# Side-chain changes in a minibinder against a Bacteroidota Rieske domain-containing protein

The site on this Rieske domain-containing protein from Bacteroidota posed a mixed chemical problem: hydrophobic side chains lay among acidic residues and polar loop backbone. A 71-residue minibinder had to cover the greasy parts without leaving polar groups buried and unpaired. Nothing was measured in the lab; every structure and outcome was a computed prediction.

Target sequence: MNKIVLILSLVAFLFNAGCKPDDIFTGDCFVPERNVNYTINMDLPEYFNLRNLGEYLELAGGNRGVYVIHDFDDNYVAIERTCTYRSDDSCAQVVLDPESLQLRCGSFDSKDDFVPCCGSAYSFNGSLLGGPSRCRLKTYRLSRQGNTLYIAN

Starting binder: SMQELEAEYARLQAQYAAAAGNREEQIRLLRQMIPVLVQMFHLVPDPGSKEGKEIRAEIYKVARMLQKAKQ

Predicted complex (target, then binder):
């Protein structure tokens, strides 16, 4: 009788040892915070093309670079290039694909073939379209005054 | 679905045609047409297909109409 009670208590203790939250998704949806502060005067020659719909600009800074996109609805958006799936992976960066009108997690090789990192796809406004990611891309606050864009977090 | 998006786009096109001479209404309608076309485009399995290329061209056409109307 005492051995059966001790065995049942040990089994109950083992079942109650608890699950560790080792399956927490670090990197999923997490993007390191970086300060950004850009002023983009679209009257300047280097930025003039950004006034056209579907055009974009690549900026250094943020965590892995920033796209500024003149979306087809005539809105401007500033998007962090860090992919939101395993964002600490060295390849976790989105590239703009003008043919598919997407931001895609990966790179284009020398033949212009897409080489996926995780292969998540996002719209030009950063909304998730598909792939292993469960989160949209990080955006930065953007305001427009005339032909000048102000981007800061 | 693609069928629902195509029906919505056709309805917006008809309203746009009926709004001739009303610049603000035309701008409002063009702004509604673009997200519908973009959603349609993202549903096409191959963006390089004939269907994909046609929807992409329609996105740029409508976007240019919007930009011109706002001038």

Each trial altered the best design so far, called the reference, and was compared with it. Changes were carried forward only where stated.

Trial 1. R31Y+F41W+R56N replaced an arginine that grazed target D73, a phenylalanine against target S100 and L101, and an arginine hydrogen-bonded to the target P98 backbone. In the prediction, the set appeared to impair binding severely. The variant could not be placed reliably, so no contacts explained the loss.

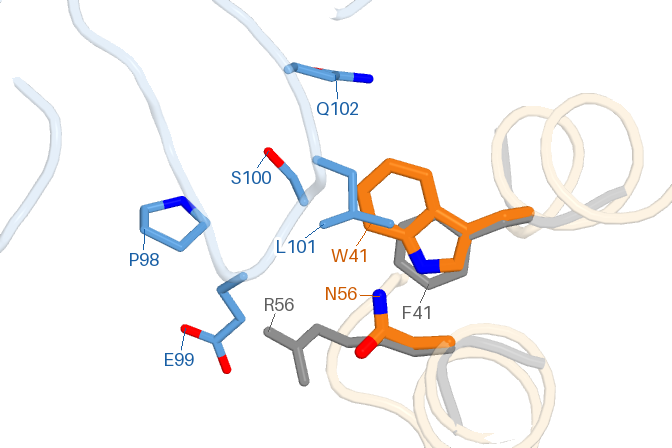
F41W+R56N laid onto the reference pose near target P98, E99, S100, L101 and Q102, with old side chains gray, new ones orange and target residues blue. Each close-up shows one of several predicted models, with close polar atoms joined by dashes; some don't hold up in repeat predictions, and the text doesn't count them.

Trial 2. F41S+H42M+R64F+Q67F changed two helix 2 residues that together covered target S100, L101 and L129, and two helix 3 residues beside target L53. The variant was predicted to bind far more loosely than the reference. Binder F67 reached target R51, but S41 only brushed target L101, and binder M42 and F64 had no steady partners. Uncovering target L101 may have contributed.

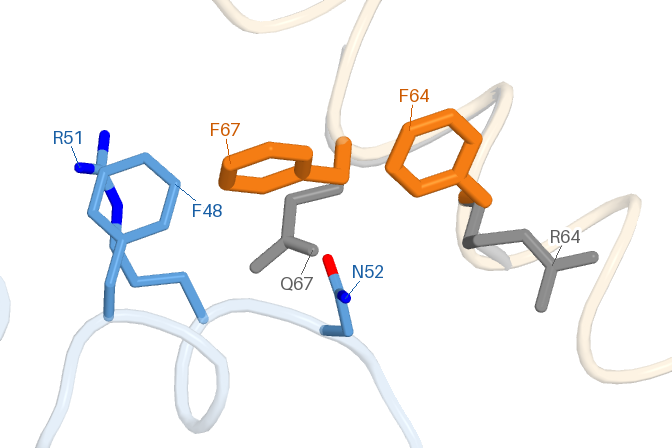
Q67F+R64F near target F48, R51 and N52, with the old binder laid onto the new pose.

Trial 3. F41Q alone replaced the helix 2 ring lying against target S100 and L101. The predicted binding outcome, relative to the reference, was a gain. The glutamine stayed against target L101 and hydrogen-bonded to the E99 backbone, while binder P47 also met target E99. A polar side chain probably suited this loop edge better than a purely hydrophobic one. The variant became the reference.

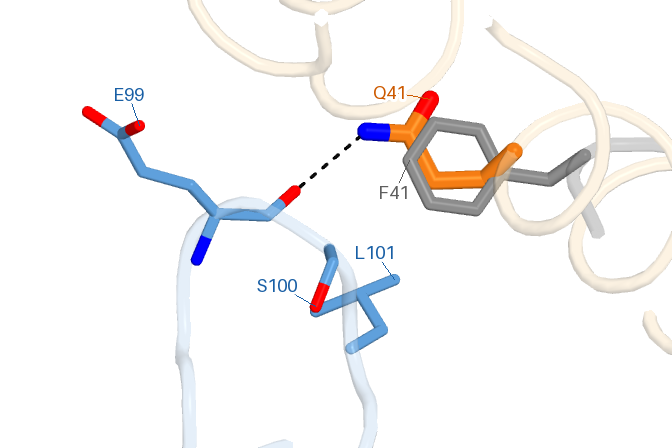
F41Q beside target E99, S100 and L101.

Trial 4. H42I+I59Q+K70E replaced a histidine that hydrogen-bonded to the target L101 backbone and touched Q102 and L129, an isoleucine on target F72, and a lysine salt-bridged to target D74. Affinity was estimated to be far lower than that of the reference. No dependable pose emerged. Losing the hydrogen bond, putting an amide against a ring and pairing two acids were all plausible costs.

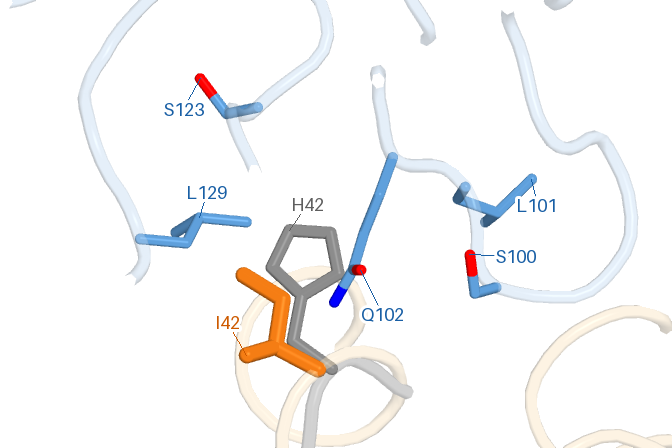
H42I laid onto the reference pose near target S100, L101, Q102, S123 and L129.

Trial 5. V38I enlarged a helix 2 residue resting on target F72. Against the reference, the variant roughly tied on predicted affinity. Isoleucine touched the same ring, suggesting that the extra carbon fitted but added little. Valine stayed.

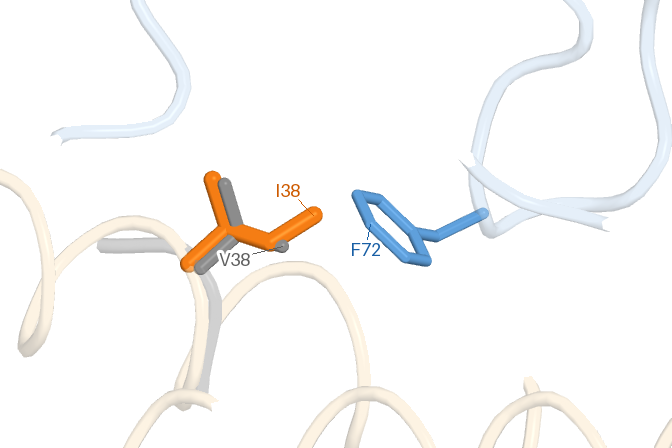
V38I beside target F72.

Trial 6. R56H shortened a helix 3 residue that now lay along target E99 and hydrogen-bonded to its backbone. With this change, the complex was expected to form less readily. Histidine touched target E99 and L101 but bonded to the P98 backbone instead. Arginine's reach and positive charge may have better suited this acidic loop.

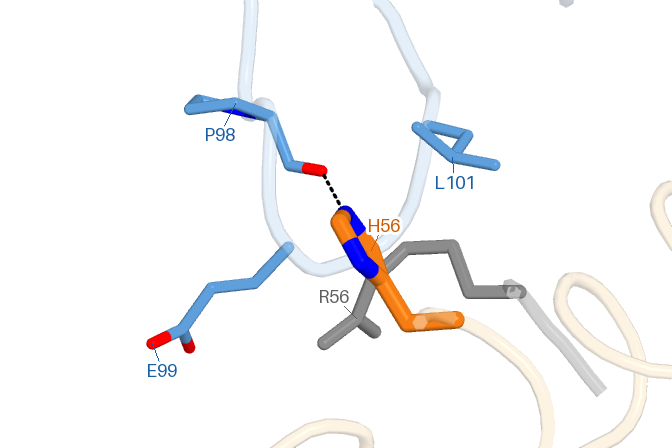
R56H beside target P98, E99 and L101.

Trial 7. A63E replaced a helix 3 alanine that sat against target L53. The change appeared to impair modelled binding greatly. No trustworthy pose was obtained, but a long, charged side chain probably fitted poorly between hydrophobic target L53 and F72.

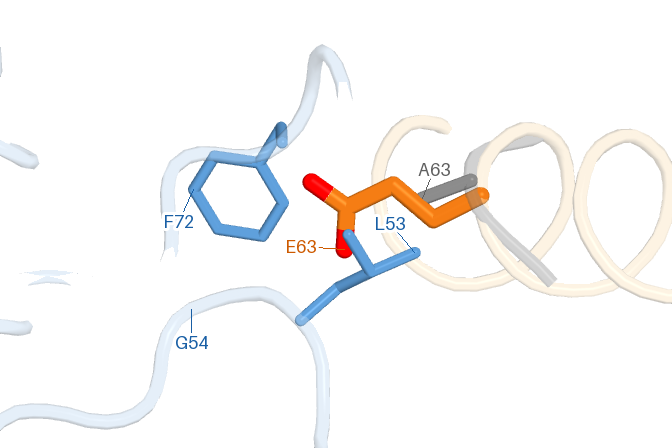
A63E laid onto the reference pose near target L53, G54 and F72.

Trial 8. R31Y+Q41F+H42W+Y60F changed the arginine near target D73, the residues bonded to the target E99 and L101 backbones, and a tyrosine on target F72. Binding was computed to be much looser than for the reference. Binder Y31 gained a hydrogen bond to target D74, and all the new rings found contacts, but positions 41 and 42 lost their backbone bonds. Aromatic packing apparently did not compensate, though no single change could be blamed.

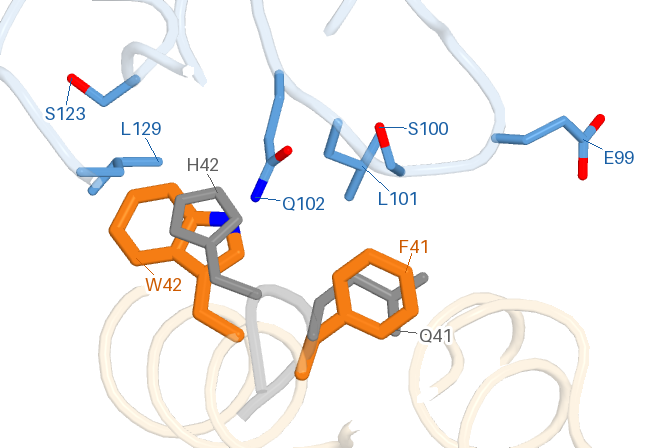
H42W+Q41F near target E99, S100, L101, Q102, S123 and L129.

Trial 9. V36T+E51Q+V62L changed residues in binder helices 2 and 3 that had no steady target contact. Compared with the reference, the computed outcome was a gain in binding. The new side chains also stayed off the target, but binder R31 now met target D74, and binder P35 met target F72 and D73. The helices may have settled differently, although the contacts did not show why. All three changes were kept.

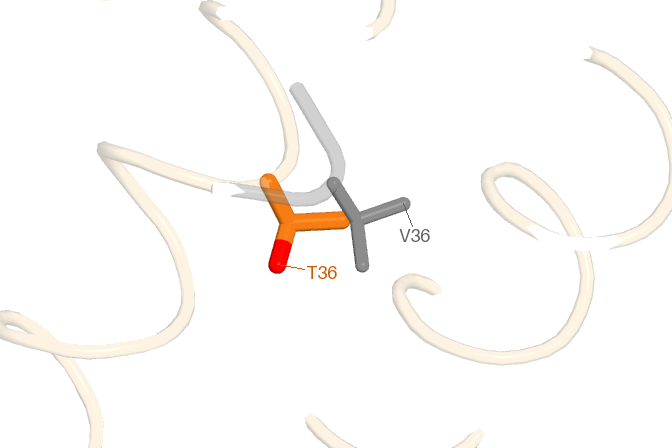
V36T, with no target residue close enough to be drawn.

Trial 10. L29I+I34L+Q41H+Q67D replaced a leucine without steady contacts, an isoleucine on target F72, the glutamine bonded to target E99, and a glutamine grazing target R51 and N52. Affinity was estimated to be higher than that of the reference. Binder I29 stayed off the target and L34 remained on target F72, while binder H41 touched target S100 and L101 without the E99 bond. Binder D67 met target N52, and both it and binder R64 hydrogen-bonded to the target L53 backbone. That anchoring may have helped, but no change was isolated. All four were carried forward.

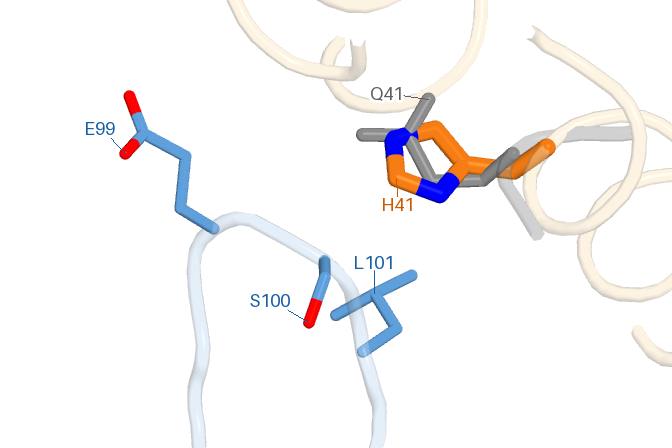
Q41H beside target E99, S100 and L101.

Trial 11. P47F+R56Q+D67S changed a loop proline on target S100, the arginine bonded to target E99, and the aspartate at target N52 and L53. Against the reference, the variant lost on predicted affinity. Serine preserved the aspartate's contacts and phenylalanine added target Q102, but glutamine traded the arginine's contacts for a bond to the target P98 backbone. That trade was a possible cause, as were contacts lost elsewhere with target F72 and D74.

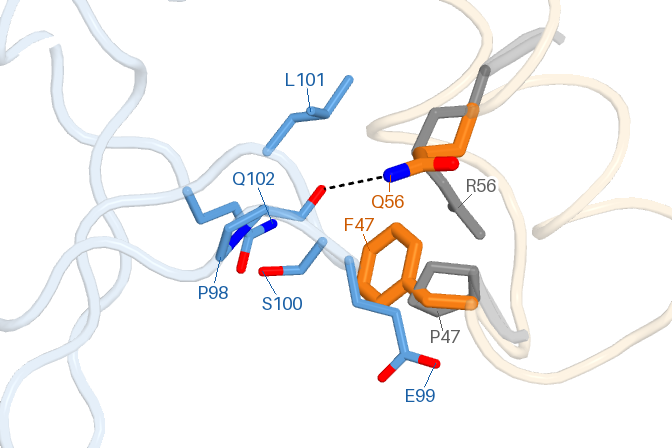
R56Q+P47F near target P98, E99, S100, L101 and Q102.

Trial 12. P35N replaced a helix 2 proline nestled against target F72 and D73. With asparagine there, the complex was predicted to form less readily. The amide hydrogen-bonded to target D73, but the proline's packing was gone and binder H42 lost target S123. A compact nonpolar contact seemed worth more here than the new bond.

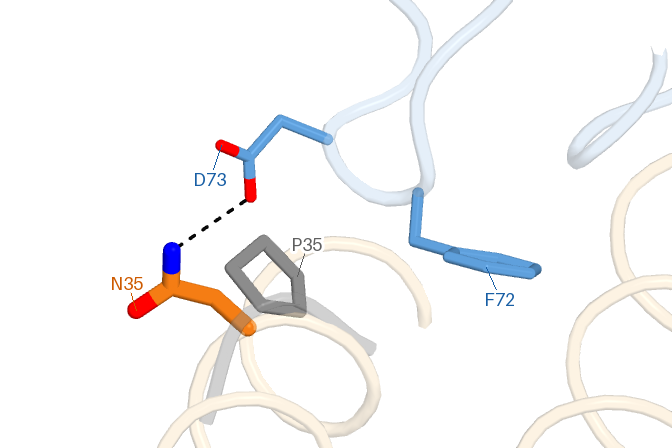
P35N beside target F72 and D73.

Trial 13. P47G removed the loop side chain touching target S100. It appeared to have essentially no effect on predicted binding. Glycine only skimmed target E99, suggesting that the proline's contact contributed little. The reference kept proline.

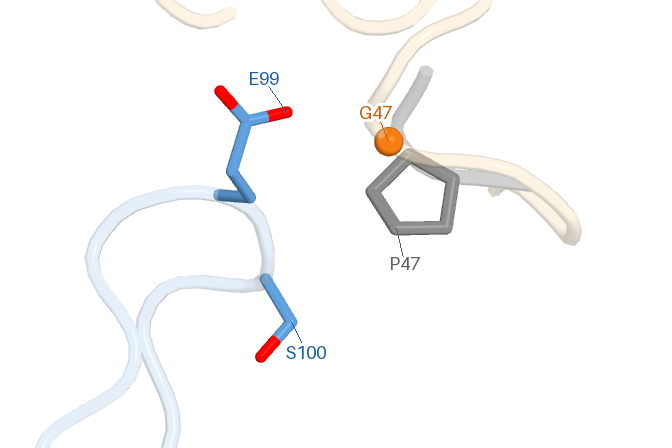
P47G beside target E99 and S100.

Trial 14. R31K+V38I+I59F changed an arginine now salt-bridged to target D74 and two residues on target F72. The prediction was for far looser binding than the reference. Lysine kept the bridge and both hydrophobic residues stayed on target F72, the phenylalanine also reaching L101, while binder L66 lost target D74. These contacts did not explain so large a drop. V38I had been neutral in an earlier reference, which pointed tentatively to the other changes or to combined crowding.

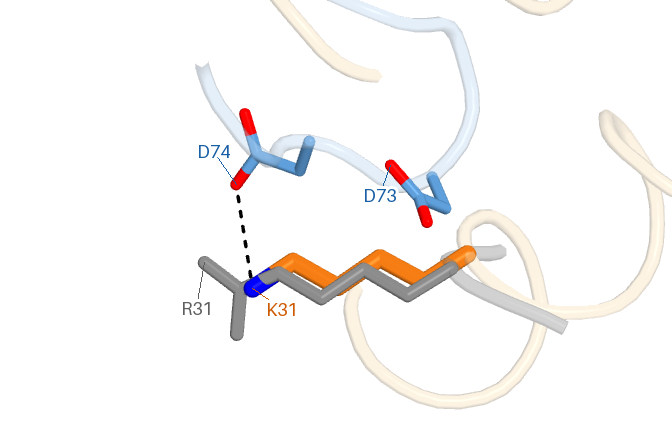
R31K beside target D73 and D74.

Trial 15. R56Q alone replaced the arginine that lay against target E99 and L101 and bonded to the E99 backbone. The predicted binding outcome, set against the reference, was a loss. Like histidine in trial 6, glutamine bonded to the target P98 backbone instead. Binder H41 picked up a bond to the target E99 backbone, yet this evidently did not replace what the long, charged arginine supplied.

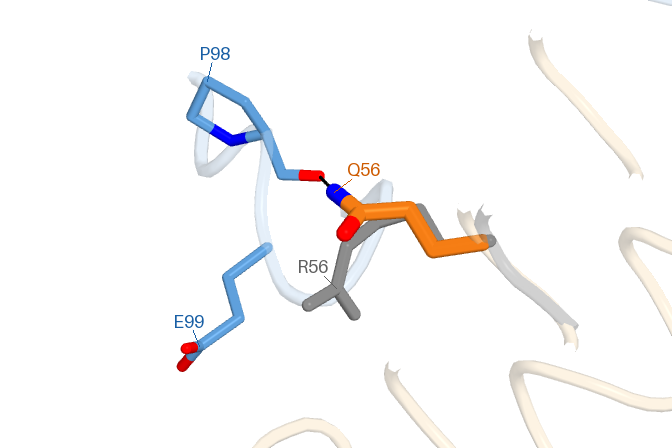
R56Q near target P98 and E99, with the old binder laid onto the new pose.

Trial 16. V38L+H41M+A63I+K70E replaced a valine on target F72, a histidine on target S100 and L101, an alanine on target L53 and F72, and a lysine paired with target D74 but close to like-charged R144. Estimated affinity fell far below that of the reference. The binder took a different pose: its L38 met target S100, its I63 met target L101 and L129, its E70 salt-bridged to target R136, and its M41 had no steady partner. Added bulk and charge reversal may have disfavored the original placement.

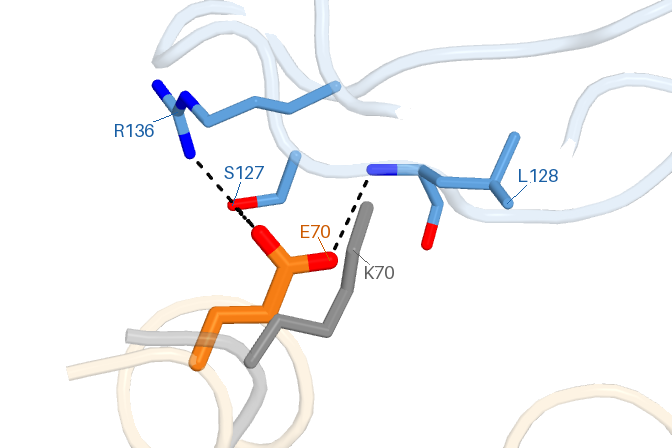
K70E near target S127, L128 and R136, with the old binder laid onto the new pose.

Trial 17. R31K+R56I+I59S changed the arginines at target D74 and E99 and the isoleucine on target F72. Against the reference, the variant lost heavily on predicted affinity. Lysine and serine made only glancing contacts, and the new isoleucine lay along target E99, S100 and L101 without a hydrogen bond. Binder H42 also lost its backbone bond. Weakening at several points probably added up.

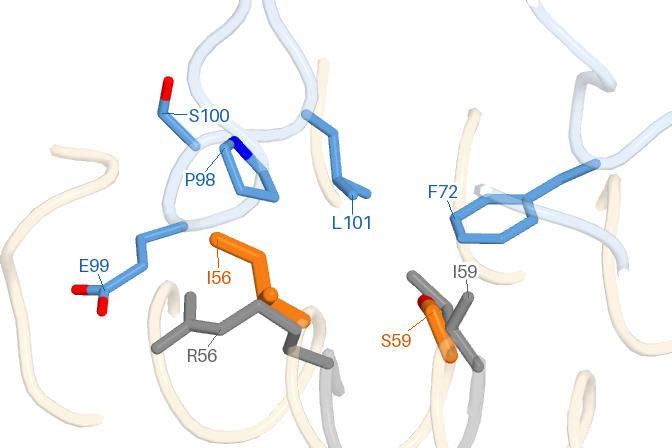
R56I+I59S near target F72, P98, E99, S100 and L101.

The best design overall came from trial 10 and was predicted to bind far better than the start, from which it differed by L29I+I34L+V36T+F41H+E51Q+V62L+Q67D.

Final binder: SMQELEAEYARLQAQYAAAAGNREEQIRILRQMLPTLVQMHHLVPDPGSKQGKEIRAEIYKLARMLDKAKQ

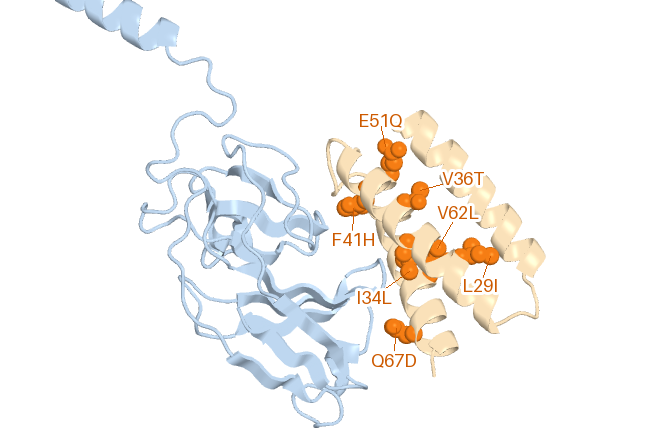
The whole final complex, with the target pale blue, the binder pale orange and side chains that differ from the start as orange spheres.

The predictions favored a hydrophobic cradle around target F72, formed by binder L34, P35, V38, I59, Y60 and A63. Position 38 tolerated isoleucine, whereas proline outperformed asparagine at 35 and alanine far outperformed glutamate at 63. Beside the cradle, binder R31 and K70 supplied positive charge for target D74, though neither was changed alone.

They also favored polar side chains along the target's exposed backbone: binder R56 at target E99, binder H42 at target L101, and binder R64 and D67 at target L53. Of these, arginine at 56 had the most direct support. Binder position 41 preferred glutamine to phenylalanine and accepted histidine within an improved set, while position 47 could do without its side chain. The predictions argued against shortening binder R56 or putting polar groups into the cradle. Less certainly, because the evidence came from combined changes, they argued against crowding the cradle, replacing binder H42 or reversing the charge of binder K70.